Client: What chemical problem does this transcription regulator pose for a minibinder?

Consultant: The site combines an exposed strand edge, offering backbone hydrogen bonds, with a largely hydrophobic patch that needs matching side chains. All structures and outcomes here come from computer prediction, not experiment.

Client: The target is: MNNASVPMYQRMMMQIIHEIEAGILKENDKLPSEQQLGEIFSISRITVRKALEELQFRHFIYKKRGQGSFVLSRKQRNKYYKYLDIKEKINEMNLMPRSEINKFNIIADKRYSKVKENMDLSSTDYIYEIEKTYFGDRERIMFSHCFIDYARFPEIKIDELENEEILPILYGKYDLVPDSIDTSSTAAIIKKNDQEYLDANVGDPKVIRKVEVIENKKIVLSEVSEVVGFLPMYL

The starting binder is: IGIEVRNRRLRPGLSEEERELQRRYTADVIEQAREAIRELSAMLEEARADDSLSDAERERQASALQFAIRYFEAHLEEALEEAAQ

Predicted structure:
């Protein structure tokens, strides 16, 4: 194969994507181990991990605890992950997507005790608090407030969040395999206080969306977001 | 408004028993979305007939209700496509 300018991890990634899209690798097929992939492609184990993290970030594979990496079909990607790509949704509306992180804190004290309790944590356990605003062109159209179990996902860095959505990071870097993702969507109306963080008029429609990610029967991520000005396709 | 639709999506690689649970959760979404659309449609008709509202206020309420209806219609469409799997 004449791809001398293509990095080695990209060669592995492109080959696996091709086999998935061609149907050679089928839904839920197990990939070779990291060691075996290193031998097959003649690359280091660190390079293999980089390629697997990218494949997982792009939703071509998922990991199963203690069992390895498995193929996600296009159908599973659409069912499981499609609603997590907020910037793609904004772009589909012919708006320029952008986001800002308003807060990135590690909460080590007793604040948010109810959130910690809902996540089966003690008041002294650590959580991340992440607050983001998403823009379409110049307008603030989505506001998100998220809490994450620190002990499960240590060393999340703010610069990673500036480049990636949170769930791709948890899937790729931390091998998150949810038992379930629980969601709710509520139709509501913009009120005066909402204008502090969203660019909308009082009386405009909004959607309030709640997401809980469950791993090992425990909430490891809890998010509340509010969306204006587009029709999200979330489930 | 205040009408809520809830969903639960299980992990990939489900057993047959878990796939049946996922099918039931999808059916629940379909039922919830249909009820939400019925309730919102009734609220829209009521708002359009409310002579105590100004024309501007009536239009804002109708617009918000129409948005909510379209939002849950999109959820219903997606859930029906999943159920057809």
């Amino acid at each position: 194969m004449n791809n001398a300018s293509v990095p080695m991890y990209q060669r592995m990634m492109m080959q696996i994507i091709h086999e998935i899209e061609a149907g050679i690798l089928k839904e839920n097929d197990k990939l070779p181990s990291e060691q075996q992939l290193g031998e097959i492609f003649s690359i280091s184990r660190i390079t293999v991990r980089k390629a697997l993290e990218e494949l997982q970030f792009r939703h071509f594979i998922y990991k199963k605890r203690g069992q390895g990496s498995f193929v996600l079909s296009r159908k599973q990607r659409n069912k499981y992950y499609k609603y997590l790509d907020i910037k793609e949704k904004i772009n589909e509306m012919n708006l320029m997507p952008r986001s800002e992180i308003n807060k990135f804190n590690i909460i080590a004290d007793k604040r948010y005790s109810k959130v910690k309790e809902n996540m089966d944590l003690s008041s002294t356990d650590y959580i991340y608090e992440i607050e983001k605003t998403y823009f379409g062109d110049r307008e603030r159209i989505m506001f998100s407030h998220c809490f994450i179990d620190y002990a499960r996902f240590p060393e999340i860095k703010i610069d990673e969040l500036e480049n990636e959505e949170i769930l791709p990071i948890l899937y790729g870097k931390y091998d998150l395999v949810p038992d379930s993702i629980d969601t709710s969507s509520t139709a509501a109306i913009i009120k005066k206080n909402d204008q502090e963080y969203l660019d909308a008029n009082v009386g405009d429609p909004k959607v309030i969306r709640k997401v809980e990610v469950i791993e090992n029967k425990k909430i490891v991520l809890s998010e509340v977001s509010e969306v204006v000005g587009f029709l999200p396709m979330y489930l | 408004i205040g009408i809520e639709v809830r969903n639960r999506r299980l992990r990939p690689g489900l057993s047959e028993e878990e796939r049946e649970l996922q099918r039931r959760y999808t059916a629940d979404v379909i039922e919830q979305a249909r009820e939400a659309i019925r309730e919102l449609s009734a609220m829209l008709e009521e708002a359009r007939a409310d002579d105590s509202l100004s024309d501007a206020e009536r239009e804002r309420q109708a617009s918000a209700l129409q948005f909510a209806i379209r939002y849950f219609e999109a959820h219903l469409e997606e859930a029906l496509e999943e159920a057809a799997q």

How do they meet?

Consultant: The binder's first strand pairs with target residues D179 to A187, while its second helix covers P205, V207, F230 and P232. Residues numbered above 85 are always the target's; lower ones are the binder's unless I say otherwise. Each trial mutates the parent sequence, the best binder so far.

Client: What's the predicted verdict on L10Q with G13E?

Consultant: Much weaker binding. Strand residue L10 only grazes D179 and S180, and loop residue G13 brushes target Y62 and K64. The variant has no reliable pose, which such light contacts don't explain.

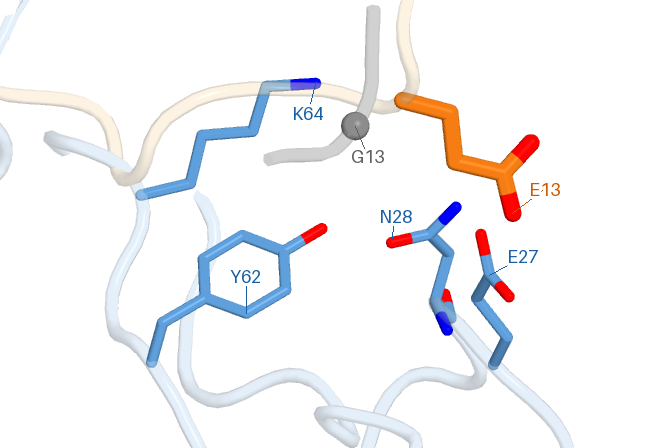
G13E overlaid on the parent's pose near target Y62 and K64, with old side chains gray, new ones orange and target residues blue. Only one of the repeated predictions is pictured each time, with dashes for its possible hydrogen bonds; the text follows the consensus of the predictions, so the two can differ.

Client: What happens to affinity with L10F and E82L?

Consultant: Predicted affinity falls sharply, again without a dependable pose. Helix residue E82 lies against target K79, and leucine removes a charge that may complement that lysine, though the bulkier F10 could equally be responsible.

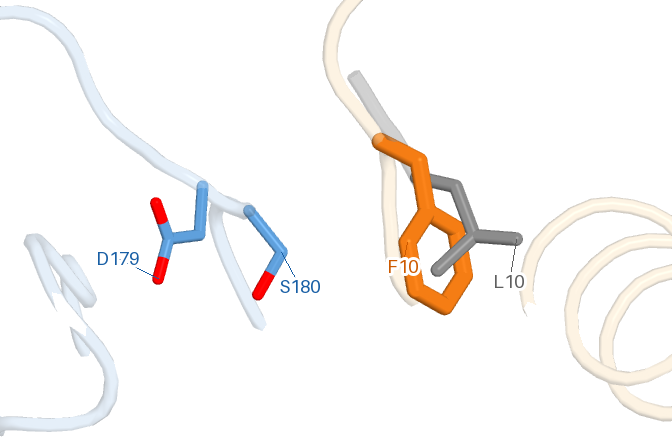
L10F beside target D179 and S180.

Client: Should R11M with A74L improve the binder?

Consultant: No, expect no meaningful change. In the loop, M11 keeps arginine's backbone hydrogen bond to D179, which needs no particular side chain, and adds contact with P178. On the helix, L74 loses alanine's faint touch on M233.

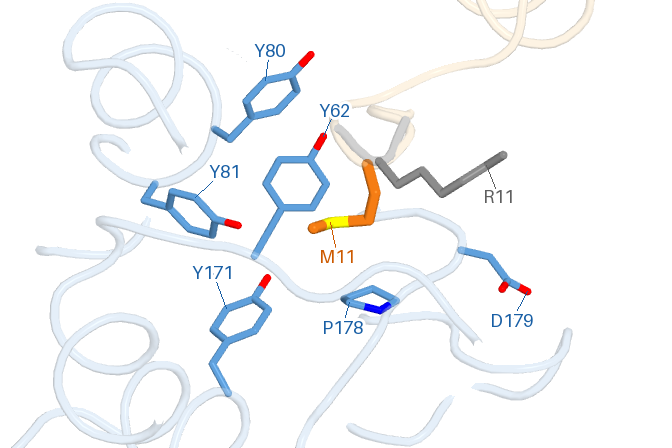
R11M near target P178 and D179.

Client: What's your estimate for R8E with F72R?

Consultant: They greatly weaken binding, by this estimate, leaving no trustworthy pose. Strand residue R8 forms a salt bridge with D182, which glutamate would likely repel. F72R also puts a charge where a helix ring rests on A187.

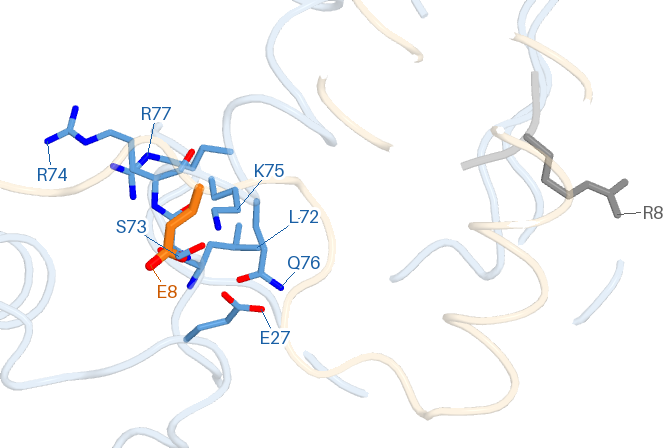
R8E overlaid on the parent's pose, with target R74, K75 and R77.

Client: And the verdict on G2R with R70L?

Consultant: Far weaker predicted binding. R2 leans on T186 but loses glycine's backbone hydrogen bond to A187, and E4 loses its bond to S184. Helix position 70 makes no lasting contact either way, so I suspect disturbed strand pairing.

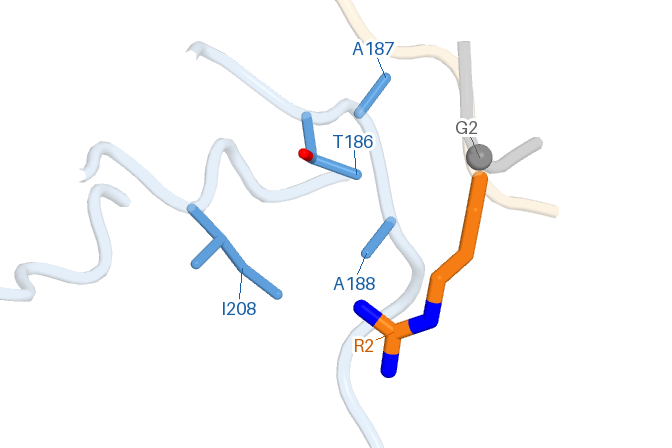
G2R beside target T186 and A187.

Client: How does affinity respond to G2F with R70F?

Consultant: It falls in the model. F2 also loses the A187 bond, merely skimming the target, while F70 stays unengaged. Position 2 may have little room for a side chain.

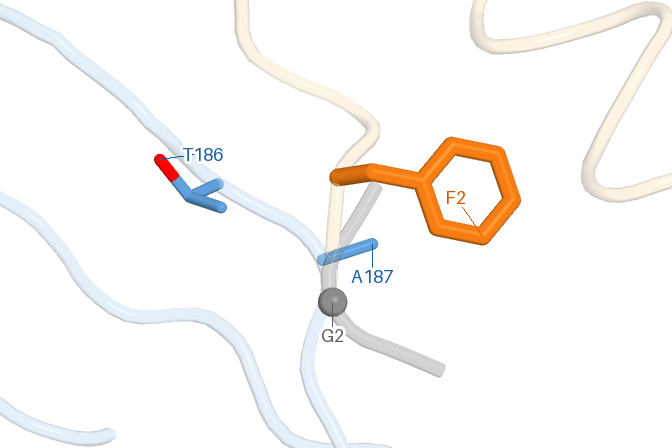
G2F beside target T186 and A187.

Client: Should we expect improvement from R8Y with L10M?

Consultant: No, expect a steep decline, with no credible pose. Tyrosine cannot replace R8's salt bridge to D182. L10 may matter too, despite its light contacts, but it hasn't been changed alone.

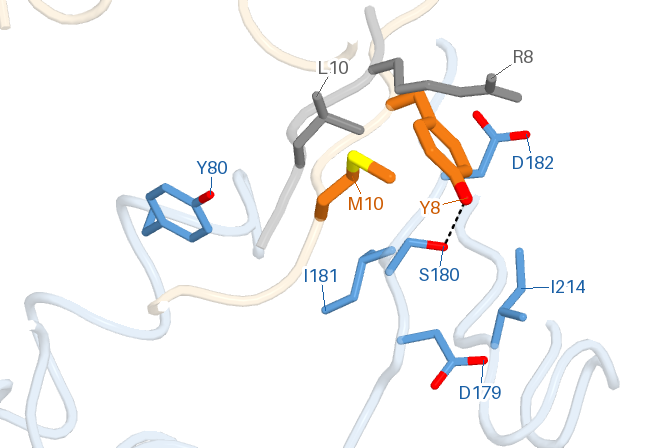
R8Y and L10M near target D179, S180 and D182.

Client: Do R60Q and R70A strengthen, weaken or preserve binding?

Consultant: Strengthen it, by this estimate. On the helix, R60 only brushes V202 and G203, whereas Q60 hydrogen-bonds to V202's backbone and sits against G203. The shorter amide seems to fit better, although A70, now grazing L231, may contribute. Both join the parent sequence.

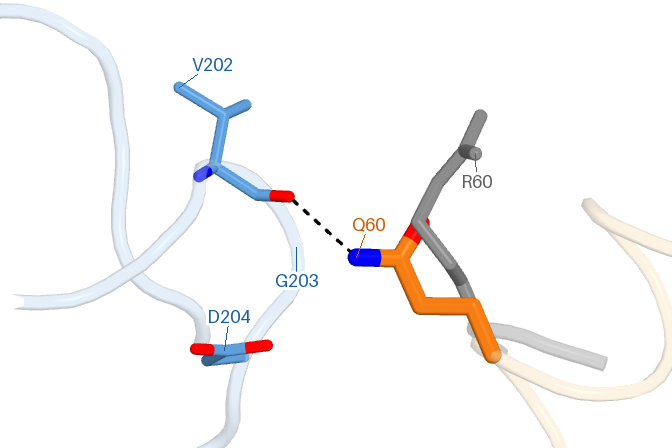
R60Q beside target V202 and G203.

Client: What's the verdict on R8K with A64L?

Consultant: Much weaker binding is predicted. K8 keeps the D182 salt bridge, and L64 extends alanine's P205 contact to I189. Yet G2 and I3 lose their backbone bonds to A187, so the larger helix residue may be displacing the strand.

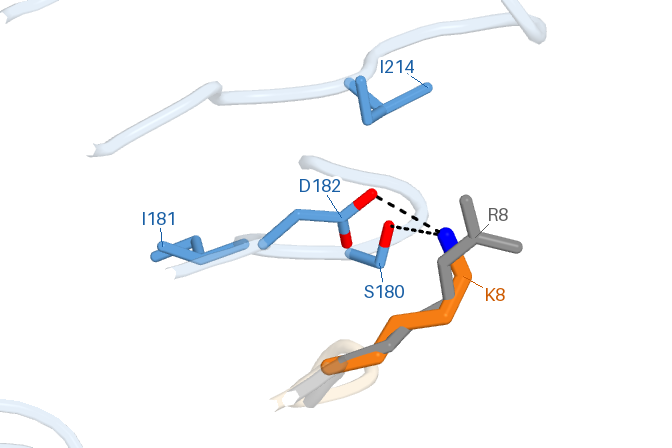
R8K beside target S180 and D182.

Client: What happens to affinity with F67Y and A74V?

Consultant: Predicted affinity rises. Y67 keeps the ring against P205 and F230 and adds a hydrogen bond to G229's backbone. A74 only skims Y234, while V74 settles onto P232, a suitable nonpolar partner. Both mutations carry forward.

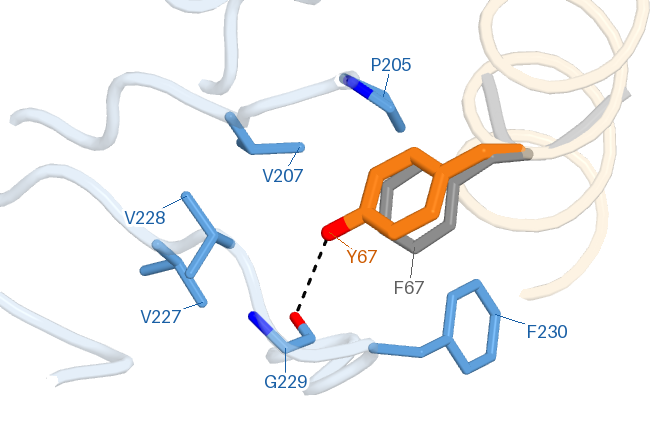
F67Y among target P205, G229 and F230.

Client: Would V29T with F72Y be an improvement?

Consultant: No, expect a decline. T29, on the first helix, loses valine's light touch on Y234. Y72 gives up phenylalanine's S185 contact and hydrogen-bonds to A187's backbone, while I3 loses its bond there. The hydroxyl may compete with strand pairing.

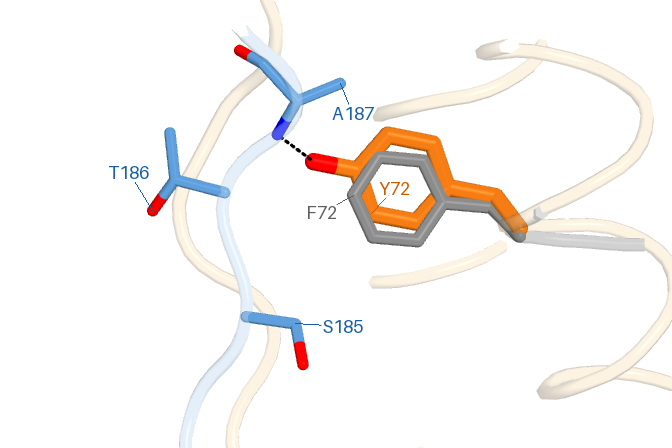
F72Y beside target S185 and A187.

Client: Your best estimate for V5I with R9Y?

Consultant: They weaken binding, by this estimate, and the binder adopts another pose. V5's backbone bond to S185 disappears, as do R9's bond to I181 and its packing against L235 and target Y80. Either strand mutation could be responsible.

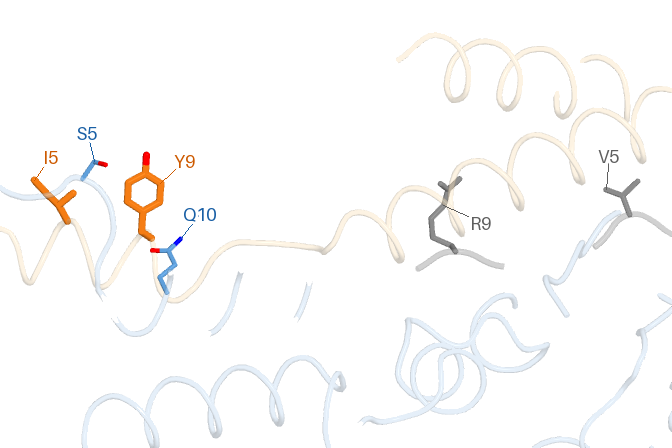
V5I and R9Y near target S5 and Q10, with the old binder overlaid on the new pose.

Client: How is A68F with H75L predicted to fare?

Consultant: Stronger binding. A68 hardly reaches A187, whereas F68 spans A187, A188, P205, K206 and V207, apparently filling vacant hydrophobic space. L75 keeps histidine's contact with Y234 and adds P232. Both helix mutations enter the parent sequence.

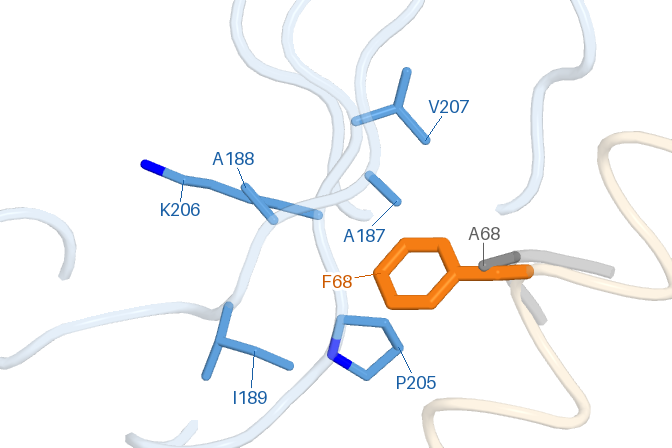
A68F among target A187, P205 and V207.

Client: What do F68A and L75Q do to affinity?

Consultant: Computed affinity falls. Alanine gives up the ring's broad packing, and Q75 trades P232 and Y234 for L235 and a hydrogen bond to M233's backbone. This suggests nonpolar coverage matters, without separating the two positions.

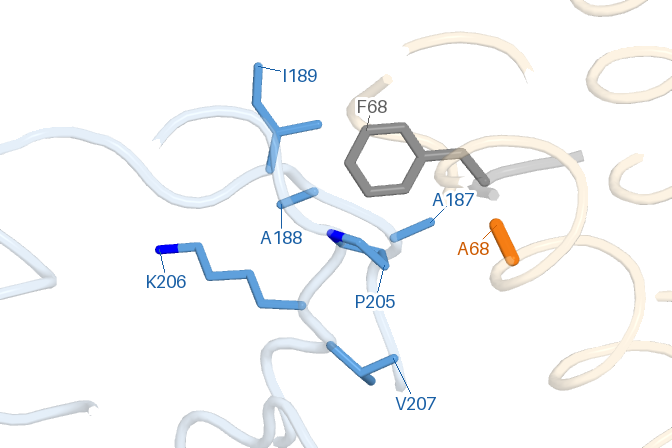
F68A among target A187, P205 and V207.

Client: Should V5Y with Q60L help?

Consultant: No, expect a large decline. Y5 retains the S185 backbone bond and adds packing there. L60 still touches G203 but cannot make glutamine's hydrogen bond to V202. That loss, or crowding by tyrosine, could explain it.

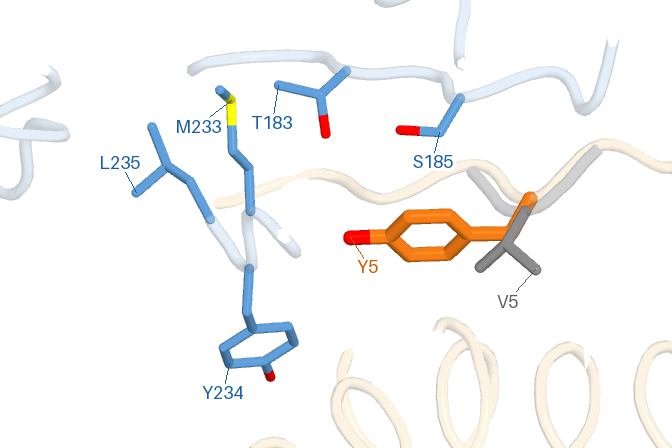
V5Y near target T183 and S185.

Client: How would you estimate E4A with E82Q?

Consultant: They preserve binding, by this estimate. On the strand, A4 loses the S184 hydrogen bond but still touches T186. Q82 bonds to Y234 as glutamate now does. Neither charge appears essential, and the parent sequence stays.

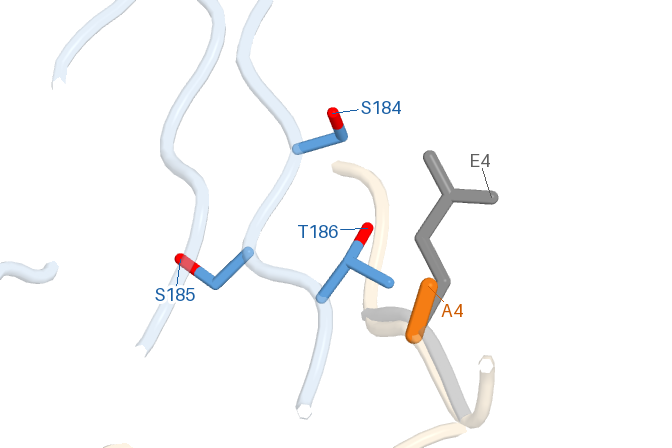
E4A beside target S184 and T186.

Client: What's the verdict on R6T with R8Y?

Consultant: Weaker predicted binding. Strand position 6 only brushes T183 and S184 with either residue. Y8 still touches D182 but forfeits the salt bridge, the likelier cause.

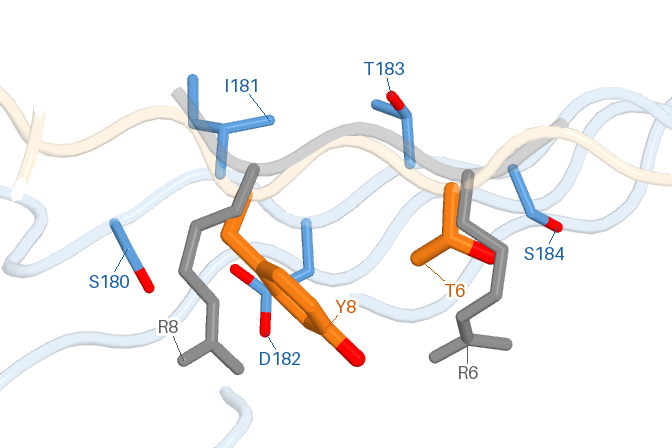
R6T and R8Y near target D182, T183 and S184.

Client: And affinity with I1V and Y67F?

Consultant: It holds steady in the model. At the binder's tip, V1 keeps A187 but loses I189. F67 loses the G229 hydrogen bond while still covering P205 and F230, so the hydroxyl looks dispensable.

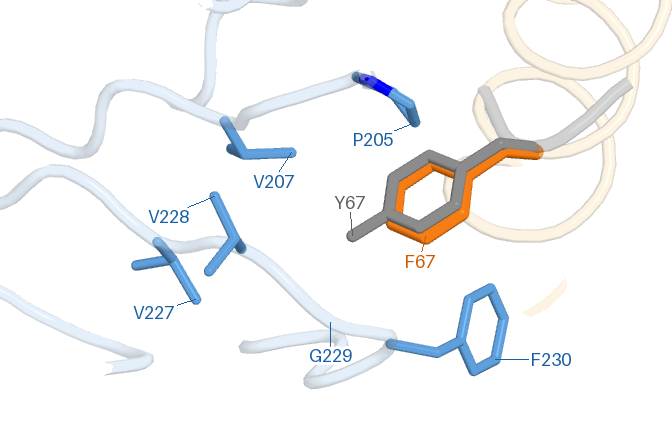
Y67F among target P205, G229 and F230.

Client: Which design is best overall?

Consultant: The one combining R60Q, F67Y, A68F, R70A, A74V and H75L, predicted to bind far better than the start: IGIEVRNRRLRPGLSEEERELQRRYTADVIEQAREAIRELSAMLEEARADDSLSDAEREQQASALQYFIAYFEVLLEEALEEAAQ

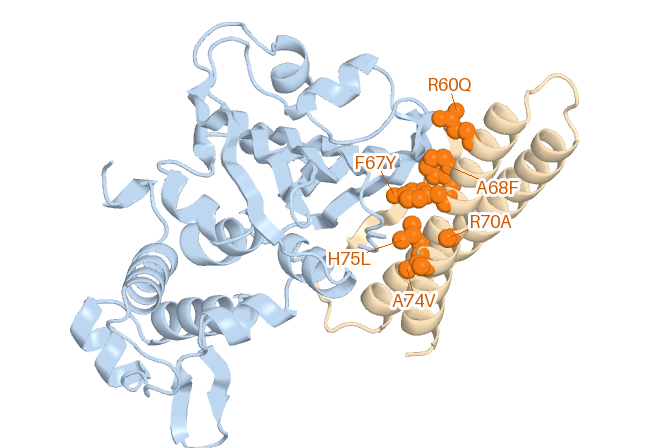
The final complex, with the target pale blue, the binder pale orange and mutated side chains as orange spheres.

Client: So what does this target want?

Consultant: The predictions favor an undisturbed strand pairing with I181, T183, S185 and A187, keeping G2, V5, R9 and L10, with R8's positive charge facing D182. On the helix, they favor glutamine at 60 for V202's backbone, aromatic rings at 67 and 68 around P205, and nonpolar V74 and L75 over P232 and Y234, with alanine at 64 and 70. They disfavor bulk at 2 or 64, losing the charge at 8, and polar replacements at 72. Since mutations come in pairs, each preference is an inference, but extra contacts don't appear to compensate for disrupted strand pairing.